The target, a bacterial integrase SAM-like N-terminal domain-containing protein: MNEQKQLSEVIDLWKIDKKQYVKKSSFSAYTLLIENHLLPNFGNKIAIEEADVQNFVFQKLETGLSHKTIKDILIVLKMILKFGAKNKWLQYTPFDIQFPTEREKHTIEVLTKSDQKK

The starting binder, a nanobody numbered sequentially along its chain: QVQLQESGGGLVQAGGSLRLSCAASGRTVSDLTNGWFRQAPGTEREFVAAIILIDGDPYYADSVKGRFTISIDKAKNTVYLQMNSLKPEDTAVYYCAASDDELILGPWDYWGQGTQVTVSS

Structure prediction before any mutation:
């Protein structure tokens, strides 16, 4: 069948595989990040470029998300991309993503619990 | 079972350096996400640094980036935190931590007892 898949399709397969190996609370945390951030921004992509990920990071910083939350989103993306590449459904090249320092941000950053939910 | 024991804390002058060690037993550190946290009196515990299991990449809090380096010695089953250019605001009890998971935000399953770092001006 089709060897290339959209990220949303790879995510579905990844969830089936990953659910068997992790605690329910960890799987729920992954799902929250996927549904709130990865699917809306990358779900229909078959190729994810470093520039697109860098723009995504800047966009999320402007919405007030913390560096730690964004780094966790990228960690989940990396797990999915490595899984997809191992199965030859998509290509993955490690990203070198830049984060500005807190002093260099143009907005006041406020970290709240609402930053992590939908 | 994972047991973690920190060492290497102490008193140091501002601008100085210390290296913290976290000896692990029960599990191999390369099978875990490993990190360092710190807590100053009257504050909540805060994230300092981690090496995430998926690819071994280091992650740092903004307040320590460029000054602190996390590393692993697999042969000694030990996680290090090299702290350079220390400032009085780095004064805290430092905890090593480990997780079966890969997220910086947690959960963190295993904790050491802490080692005091005091930076004087």
């Amino acid at each position: 069948m089709n060897e290339q898949k959209q990220l949303s399709e790879v995510i579905d397969l990844w969830k089936i595989d990953k659910k068997q190996y992790v605690k329910k609370s960890s799987f729920s945390a992954y799902t929250l990040l996927i549904e709130n951030h990865l699917l809306p921004n990358f779900g229909n992509k078959i190729a994810i470029e470093e520039a697109d990920v860098q723009n995504f990071v800047f966009q999320k910083l402007e919405t007030g998300l913390s560096h730690k939350t964004i780094k966790d989103i990228l960690i989940v993306l990396k797990m999915i991309l490595k899984f997809g590449a191992k199965n030859k459904w998509l290509q993955y090249t490690p990203f070198d993503i830049q984060f500005p320092t807190e002093r260099e941000k143009h907005t006041i950053e406020v970290l709240t619990k609402s930053d992590q939910k939908k | 079972q994972v047991q973690l024991q920190e060492s290497g804390g102490g008193l140091v002058q501002a601008g100085g350096s210390l290296r913290l060690s976290c000896a692990a037993s029960g599990r191999t550190v390369s099978d875990l996400t490993n990190g360092w946290f710190r807590q100053a009196p009257g504050t909540e515990r805060e994230f300092v640094a981690a090496i995430i299991l998926i690819d071994g990449d280091p992650y740092y809090a903004d307040s320590v980036k460029g000054r602190f380096t996390i590393s692993i010695d697999k042969a000694k089953n030990t996680v290090y935190l090299q702290m350079n250019s220390l400032k009085p605001e780095d004064t805290a009890v430092y905890y090593c931590a480990a997780s079966d998971d890969e997220l910086i935000l947690g959960p963190w399953d295993y904790w050491g007892q802490g080692t005091q770092v005091t930076v004087s001006s």

The site is mostly helical. The target offers hydrophobic surface at Tyr30, Leu33, Ile75 and Met79, an acidic Asp72, and positive charges at Lys23, Lys68, Lys71, Lys78 and Lys82. The nanobody meets it mainly through its CDR2 and CDR3 loops. All structures and effects here come from comparing computed models, not from measurement. Each variant is made from the template, the best design up to that point.

## Variant 1

Problem: Binder Glu102 grazes the target, Leu103 packs against target Tyr30, Leu33 and Asp72, and binder Leu105 against target Lys68, Thr69 and Asp72. What does E102W/L103V/L105H do?

Solution: It is predicted to destabilize the complex greatly, and the template stays. No reliable pose emerges. Reshaping this much of CDR3 may spoil its fit, but no single mutation can be blamed.

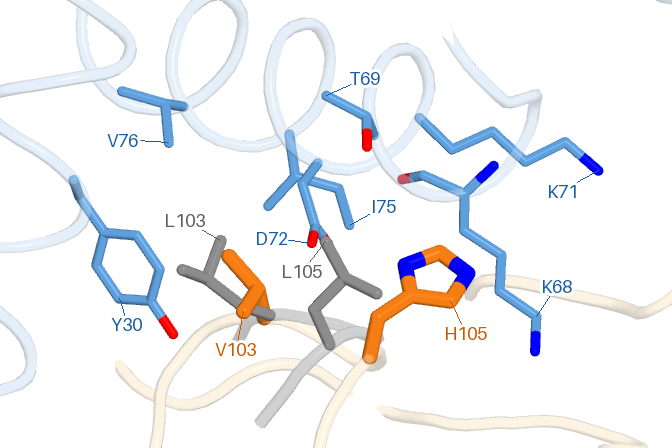
L105H and L103V, with old side chains gray, new ones orange, and target residues including Tyr30, Lys68 and Asp72 blue. These views use one predicted model apiece and draw its polar contacts as dashes; the text goes by what most predictions agree on, which may be fewer bonds.

## Variant 2

Problem: In CDR2, Ile54 rests on target Met79, and its backbone hydrogen-bonds to target Lys82. How does I54F fare?

Solution: It is predicted to improve binding and becomes the template. Phe54 lacks that hydrogen bond but packs against target Lys78, Met79 and Lys82. The broader ring probably covers the methionine and the lysines' hydrocarbon stems more fully.

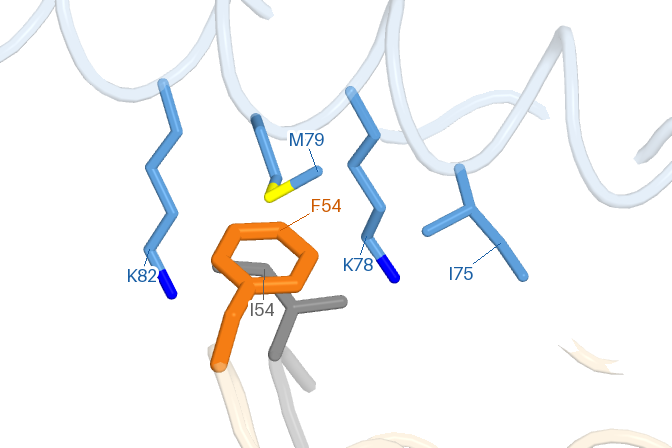
I54F beside target Ile75, Lys78, Met79 and Lys82.

## Variant 3

Problem: Binder Ile52 contacts target Ile75, and binder Asp101 hydrogen-bonds to target Ser26 and Tyr30. Binder Ile104 lies against target Lys68, Lys71 and Ile75. What follows from I52V/D101A/I104A?

Solution: Binding is predicted to be severely impaired, so the variant is dropped. It cannot be placed confidently on the target. All three side chains shrink, which likely removes packing and hydrogen bonds together.

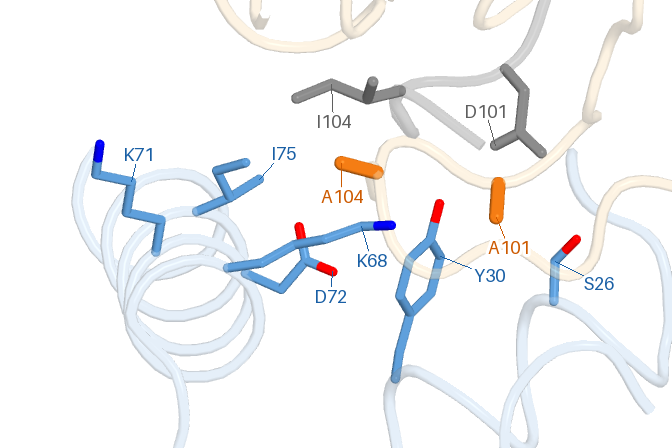
I104A and D101A with target Ser26, Tyr30, Lys68, Lys71 and Ile75.

## Variant 4

Problem: Binder Asp57 forms a salt bridge with target Lys78, binder Tyr59 leans on target Ile75, and binder Asp109 brushes target Lys23. What is the effect of D57F/Y59I/D109S?

Solution: The set is predicted to destabilize the complex strongly and is not kept. There is no dependable pose to inspect, though removing two acids plausibly weakens attraction to this lysine-rich surface.

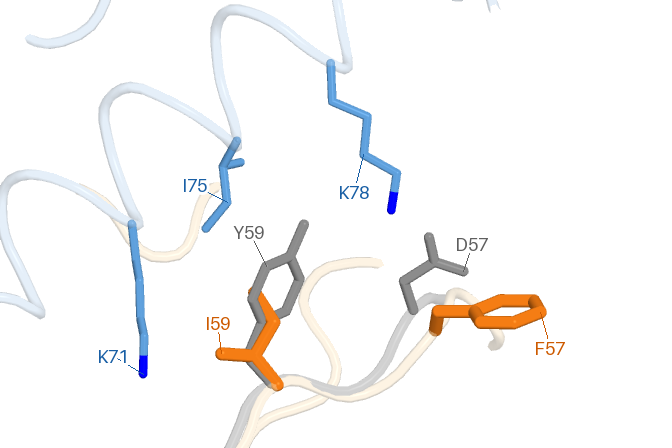
Y59I and D57F laid onto the template's pose, near target Lys71, Ile75 and Lys78.

## Variant 5

Problem: In CDR3, Asp101 hydrogen-bonds to target Ser26 and Tyr30, and its neighbor Glu102 packs against that tyrosine. What happens with D101R/E102L?

Solution: The pair is predicted to impair binding heavily, leaving the template unchanged. The binding geometry is uncertain. The loop loses two negative charges and gains a positive one, and either mutation could be responsible.

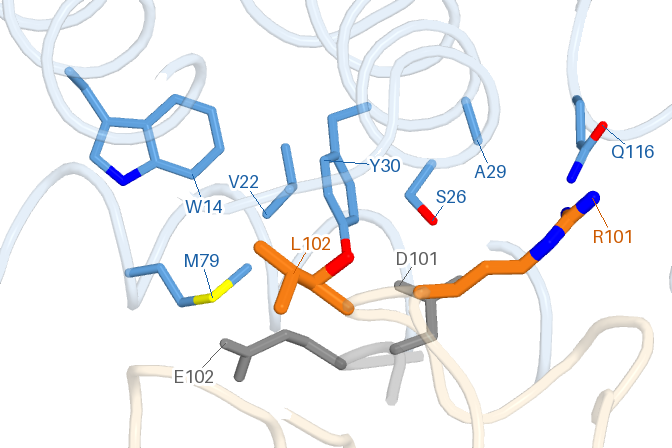
E102L and D101R among target Ser26, Ala29, Tyr30 and Met79.

## Variant 6

Problem: Binder Asp55 pairs with target Lys78, binder Tyr59 contacts target Ile75, and binder Asp100 only just reaches target Lys23. How does D55W/Y59I/D100W compare?

Solution: It is predicted to destabilize the complex greatly and is set aside. No trustworthy pose results. Tryptophans cannot form salt bridges with the lysines and may crowd them, while losing the tyrosine ring could also matter.

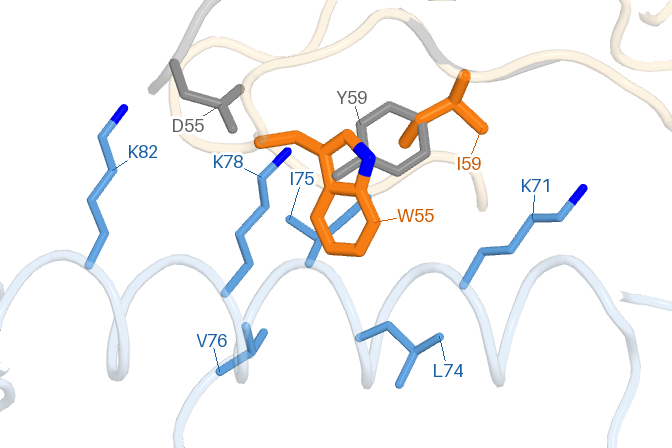
D55W and Y59I laid onto the template's pose, beside target Lys71, Ile75, Lys78 and Lys82.

## Variant 7

Problem: Binder Tyr59 sits on target Ile75, and binder Asp100 skims target Lys23. Binder Leu105 packs against target Lys68, Thr69 and Asp72. What does Y59V/D100E/L105V do?

Solution: It is predicted to impair binding, and the template stands. Val59 leaves target Ile75 and merely grazes target Lys71, while Glu100 stays marginal. Val105 keeps its backbone hydrogen bond to target Asp72 but loses target Thr69. Reduced packing by the smaller valines is a likely cause.

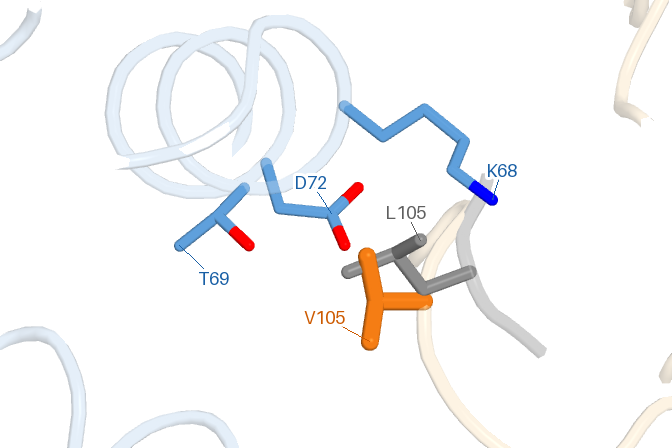
L105V next to target Lys68, Thr69 and Asp72.

## Variant 8

Problem: Binder Asp101 hydrogen-bonds to target Ser26 and Tyr30. What does D101R do alone?

Solution: It is predicted to destabilize the complex and is not adopted. Arg101 makes only glancing contact with target Ser26, Ala29 and Tyr30. Binder Asp100 gains a salt bridge to target Lys23, which apparently does not repay the lost hydrogen bonds in this template.

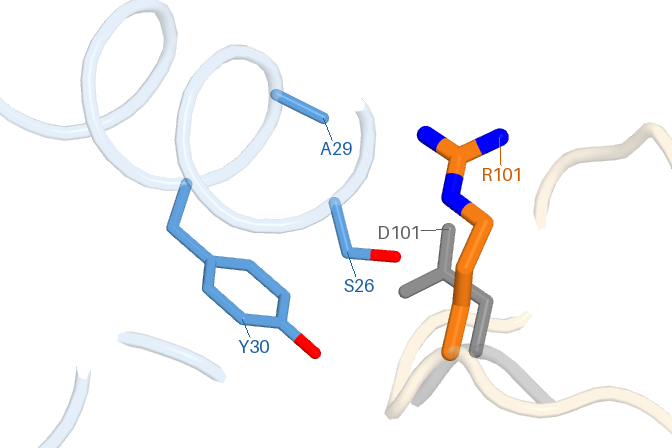
D101R facing target Ser26, Ala29 and Tyr30.

## Variant 9

Problem: Binder Phe54 lies across target Lys78, Met79 and Lys82. What comes of adding a hydroxyl with F54Y?

Solution: The mutation is predicted to impair binding, so phenylalanine stays. Tyr54 still meets target Met79 and Lys82 but no longer packs against Lys78. Accommodating the polar hydroxyl may shift the ring off part of this patch.

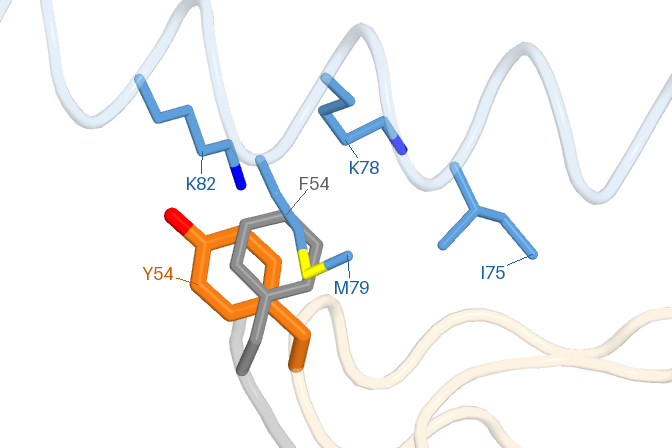
F54Y beside target Ile75, Lys78, Met79 and Lys82.

## Variant 10

Problem: Binder Glu102 rests against target Tyr30. How does E102L fare by itself?

Solution: It is predicted to destabilize the complex sharply, and the template is retained. With no reliable pose, contacts cannot explain the loss. This mutation alone could account for the result of variant 5.

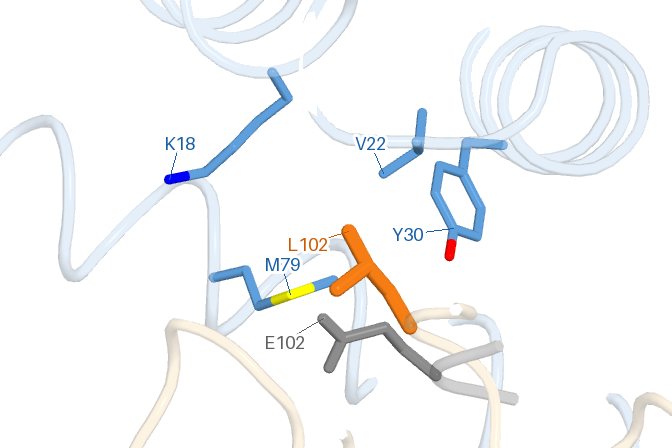
E102L with target Lys18, Val22, Tyr30 and Met79.

## Variant 11

Problem: Binder Asp100 brushes target Lys23, and binder Asp101 hydrogen-bonds to target Ser26 and Tyr30. Binder Leu105 covers target Lys68, Thr69 and Asp72. What is the effect of D100E/D101R/L105S?

Solution: The combination is predicted to stabilize the complex and becomes the template. Glu100 forms a salt bridge with target Lys23. Arg101 hydrogen-bonds to target Ser26 and packs along Ser26, Ala29 and Tyr30. Binder Ser105 bonds to target Asp72 through both backbone and side chain, and binder Asp55 gains a salt bridge to target Lys82. Since D101R alone is unfavorable, the mutations may cooperate, or the other two may outweigh its cost.

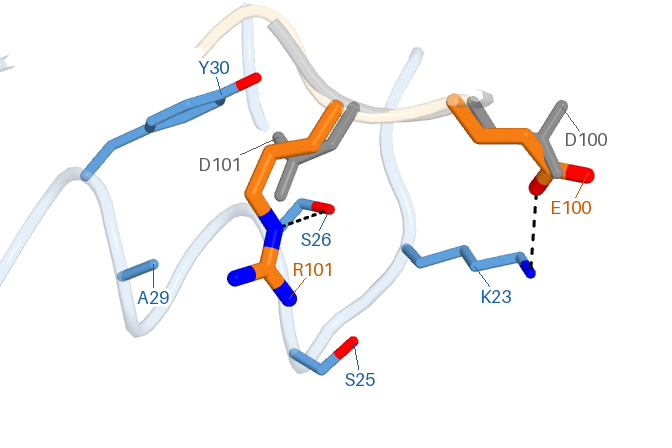
D101R and D100E near target Lys23, Ser25, Ser26, Ala29 and Tyr30.

## Variant 12

Problem: Binder Glu102 now pairs with target Lys18, touches target Met79, and makes a backbone hydrogen bond to target Tyr30. Binder Trp108 has no lasting target contact. What does E102L/W108Y do?

Solution: It is predicted to improve binding and is carried forward. Leu102 packs against target Met79, while Tyr108 makes no steady contact. In CDR2, Asp55 and Asp57 gain salt bridges to target Lys71, giving up those to target Lys82 and Lys78 respectively. Binder Asp55 adds a backbone hydrogen bond to target Lys78, and binder Ile52 leaves target Ile75. Leucine suits a methionine partner, but given variant 10, the gain probably depends on the remodelled CDR3 or on W108Y.

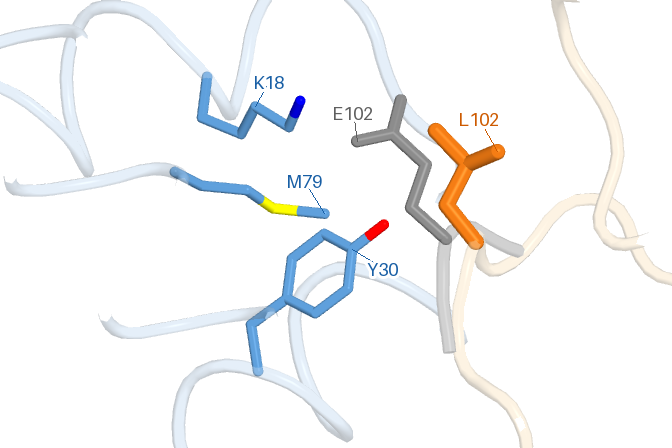
E102L among target Lys18, Tyr30 and Met79.

## Variant 13

Problem: Binder Ile104 packs against target Lys68 and Ile75, whereas Asn34 in CDR1 and Pro58 in CDR2 have no consistent target contact. What follows from N34M/P58T/I104V?

Solution: Binding is predicted to be greatly impaired, and the template stays. Val104 keeps the backbone hydrogen bond to target Asp72 but loses the packing. Binder Asp55 and Asp57 release target Lys71, and new CDR2 contacts, including Ile52 on target Ile75, apparently fail to compensate.

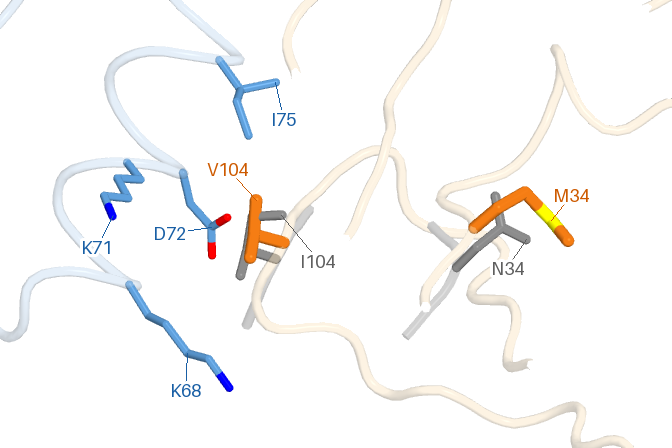
I104V and N34M with target Lys68, Lys71, Asp72 and Ile75.

## Variant 14

Problem: Binder Ile104 meets target Lys68 and Ile75 while its backbone bonds to target Asp72. What does I104V do alone?

Solution: It is predicted to destabilize the complex strongly and is discarded. The variant has no well-defined pose. Valine is just one carbon smaller, which suggests that isoleucine's full reach helps seat CDR3.

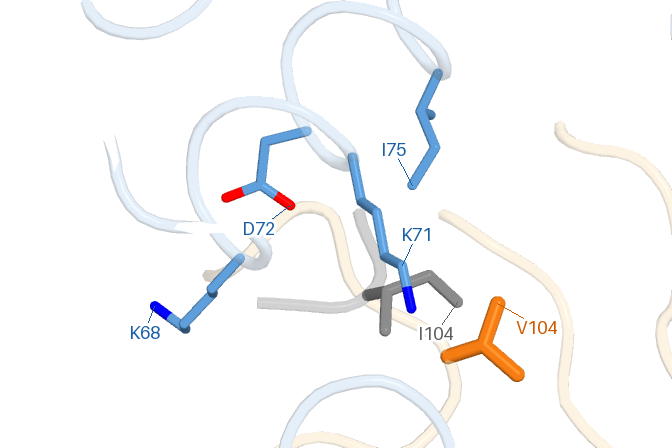
I104V beside target Lys68, Lys71, Asp72 and Ile75.

## Variant 15

Problem: Binder Pro58 has no steady target partner, and binder Ile104 rests on target Lys68 and Ile75. How does P58T/I104V fare?

Solution: The pair is predicted to impair binding severely and is not kept. Val104 holds on to target Lys68 and Asp72 but misses Ile75, which binder Ile52 now touches. Binder Asp55 loses its salt bridge to target Lys71 and its backbone bond to target Lys78. As in variant 13, the shorter side chain at 104 is the likely cause.

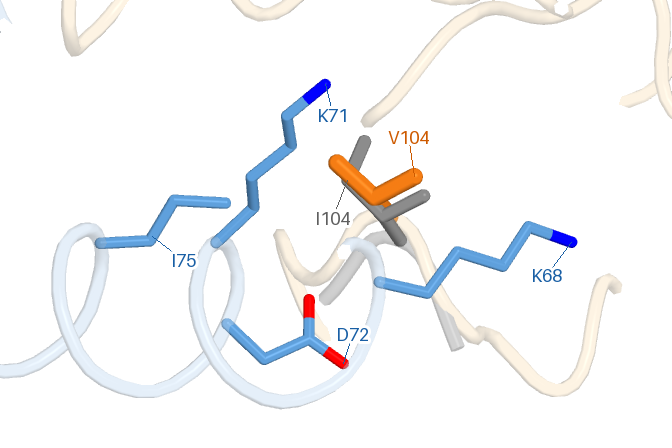
I104V near target Lys68, Lys71, Asp72 and Ile75.

## Variant 16

Problem: Binder Asp57 pairs with target Lys71, and binder Leu103 nestles among target Tyr30, Asp72 and Ile75. What happens with D57L/L103Y?

Solution: The variant is predicted to destabilize the complex greatly, so the template stands. Its placement is unreliable. Leucine cannot keep the salt bridge and tyrosine may be too bulky, but the two effects are not separated.

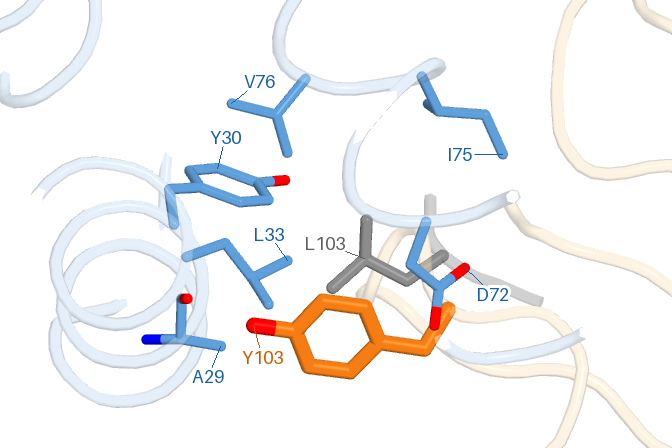
L103Y laid onto the template's pose, among target Tyr30, Leu33, Asp72 and Ile75.

## What the target wants

The best design overall is variant 12: QVQLQESGGGLVQAGGSLRLSCAASGRTVSDLTNGWFRQAPGTEREFVAAIILFDGDPYYADSVKGRFTISIDKAKNTVYLQMNSLKPEDTAVYYCAASERLLISGPYDYWGQGTQVTVSS

It carries I54F/D100E/D101R/E102L/L105S/W108Y and is predicted to bind far better than the starting nanobody, with a confidently modelled interface.

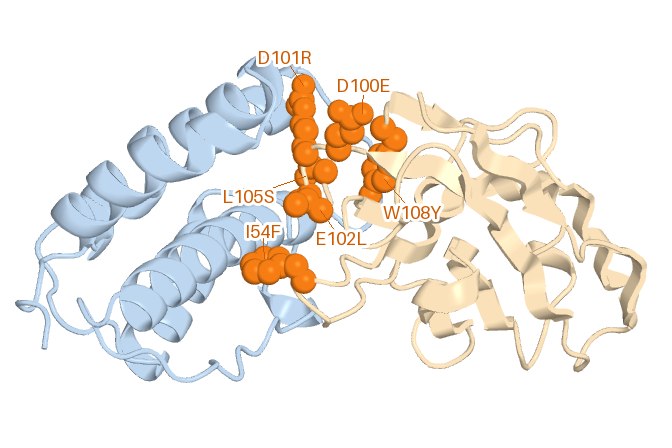
The whole final complex, with the target pale blue, the binder pale orange, and side chains that differ from the start as orange spheres.

The predictions favor closely fitted hydrophobic side chains bordered by acids. Binder Phe54 covers target Lys78, Met79 and Lys82, and is preferred to isoleucine or tyrosine. Binder Ile104 packs against target Lys68 and Ile75, and is strongly preferred to valine. Single mutations support both choices. Binder Leu103 sits against target Tyr30 and Ile75 and seems worth keeping, although it changes only in combinations.

Around this core, the models favor acids at binder positions 55, 57 and 100, facing target Lys78, Lys71 and Lys23. Target Asp72 takes hydrogen bonds from the binder backbone at 104 and 105 and from the Ser105 hydroxyl, while binder Phe47 and Tyr59 add aromatic packing against target Lys68.

The predictions argue against shortening Ile104, and against combinations that trim Tyr59 or replace the CDR2 acids with hydrophobic residues. Binder Arg101 and Leu102 are favored only alongside the other CDR3 mutations, since each is predicted to impair binding when introduced alone.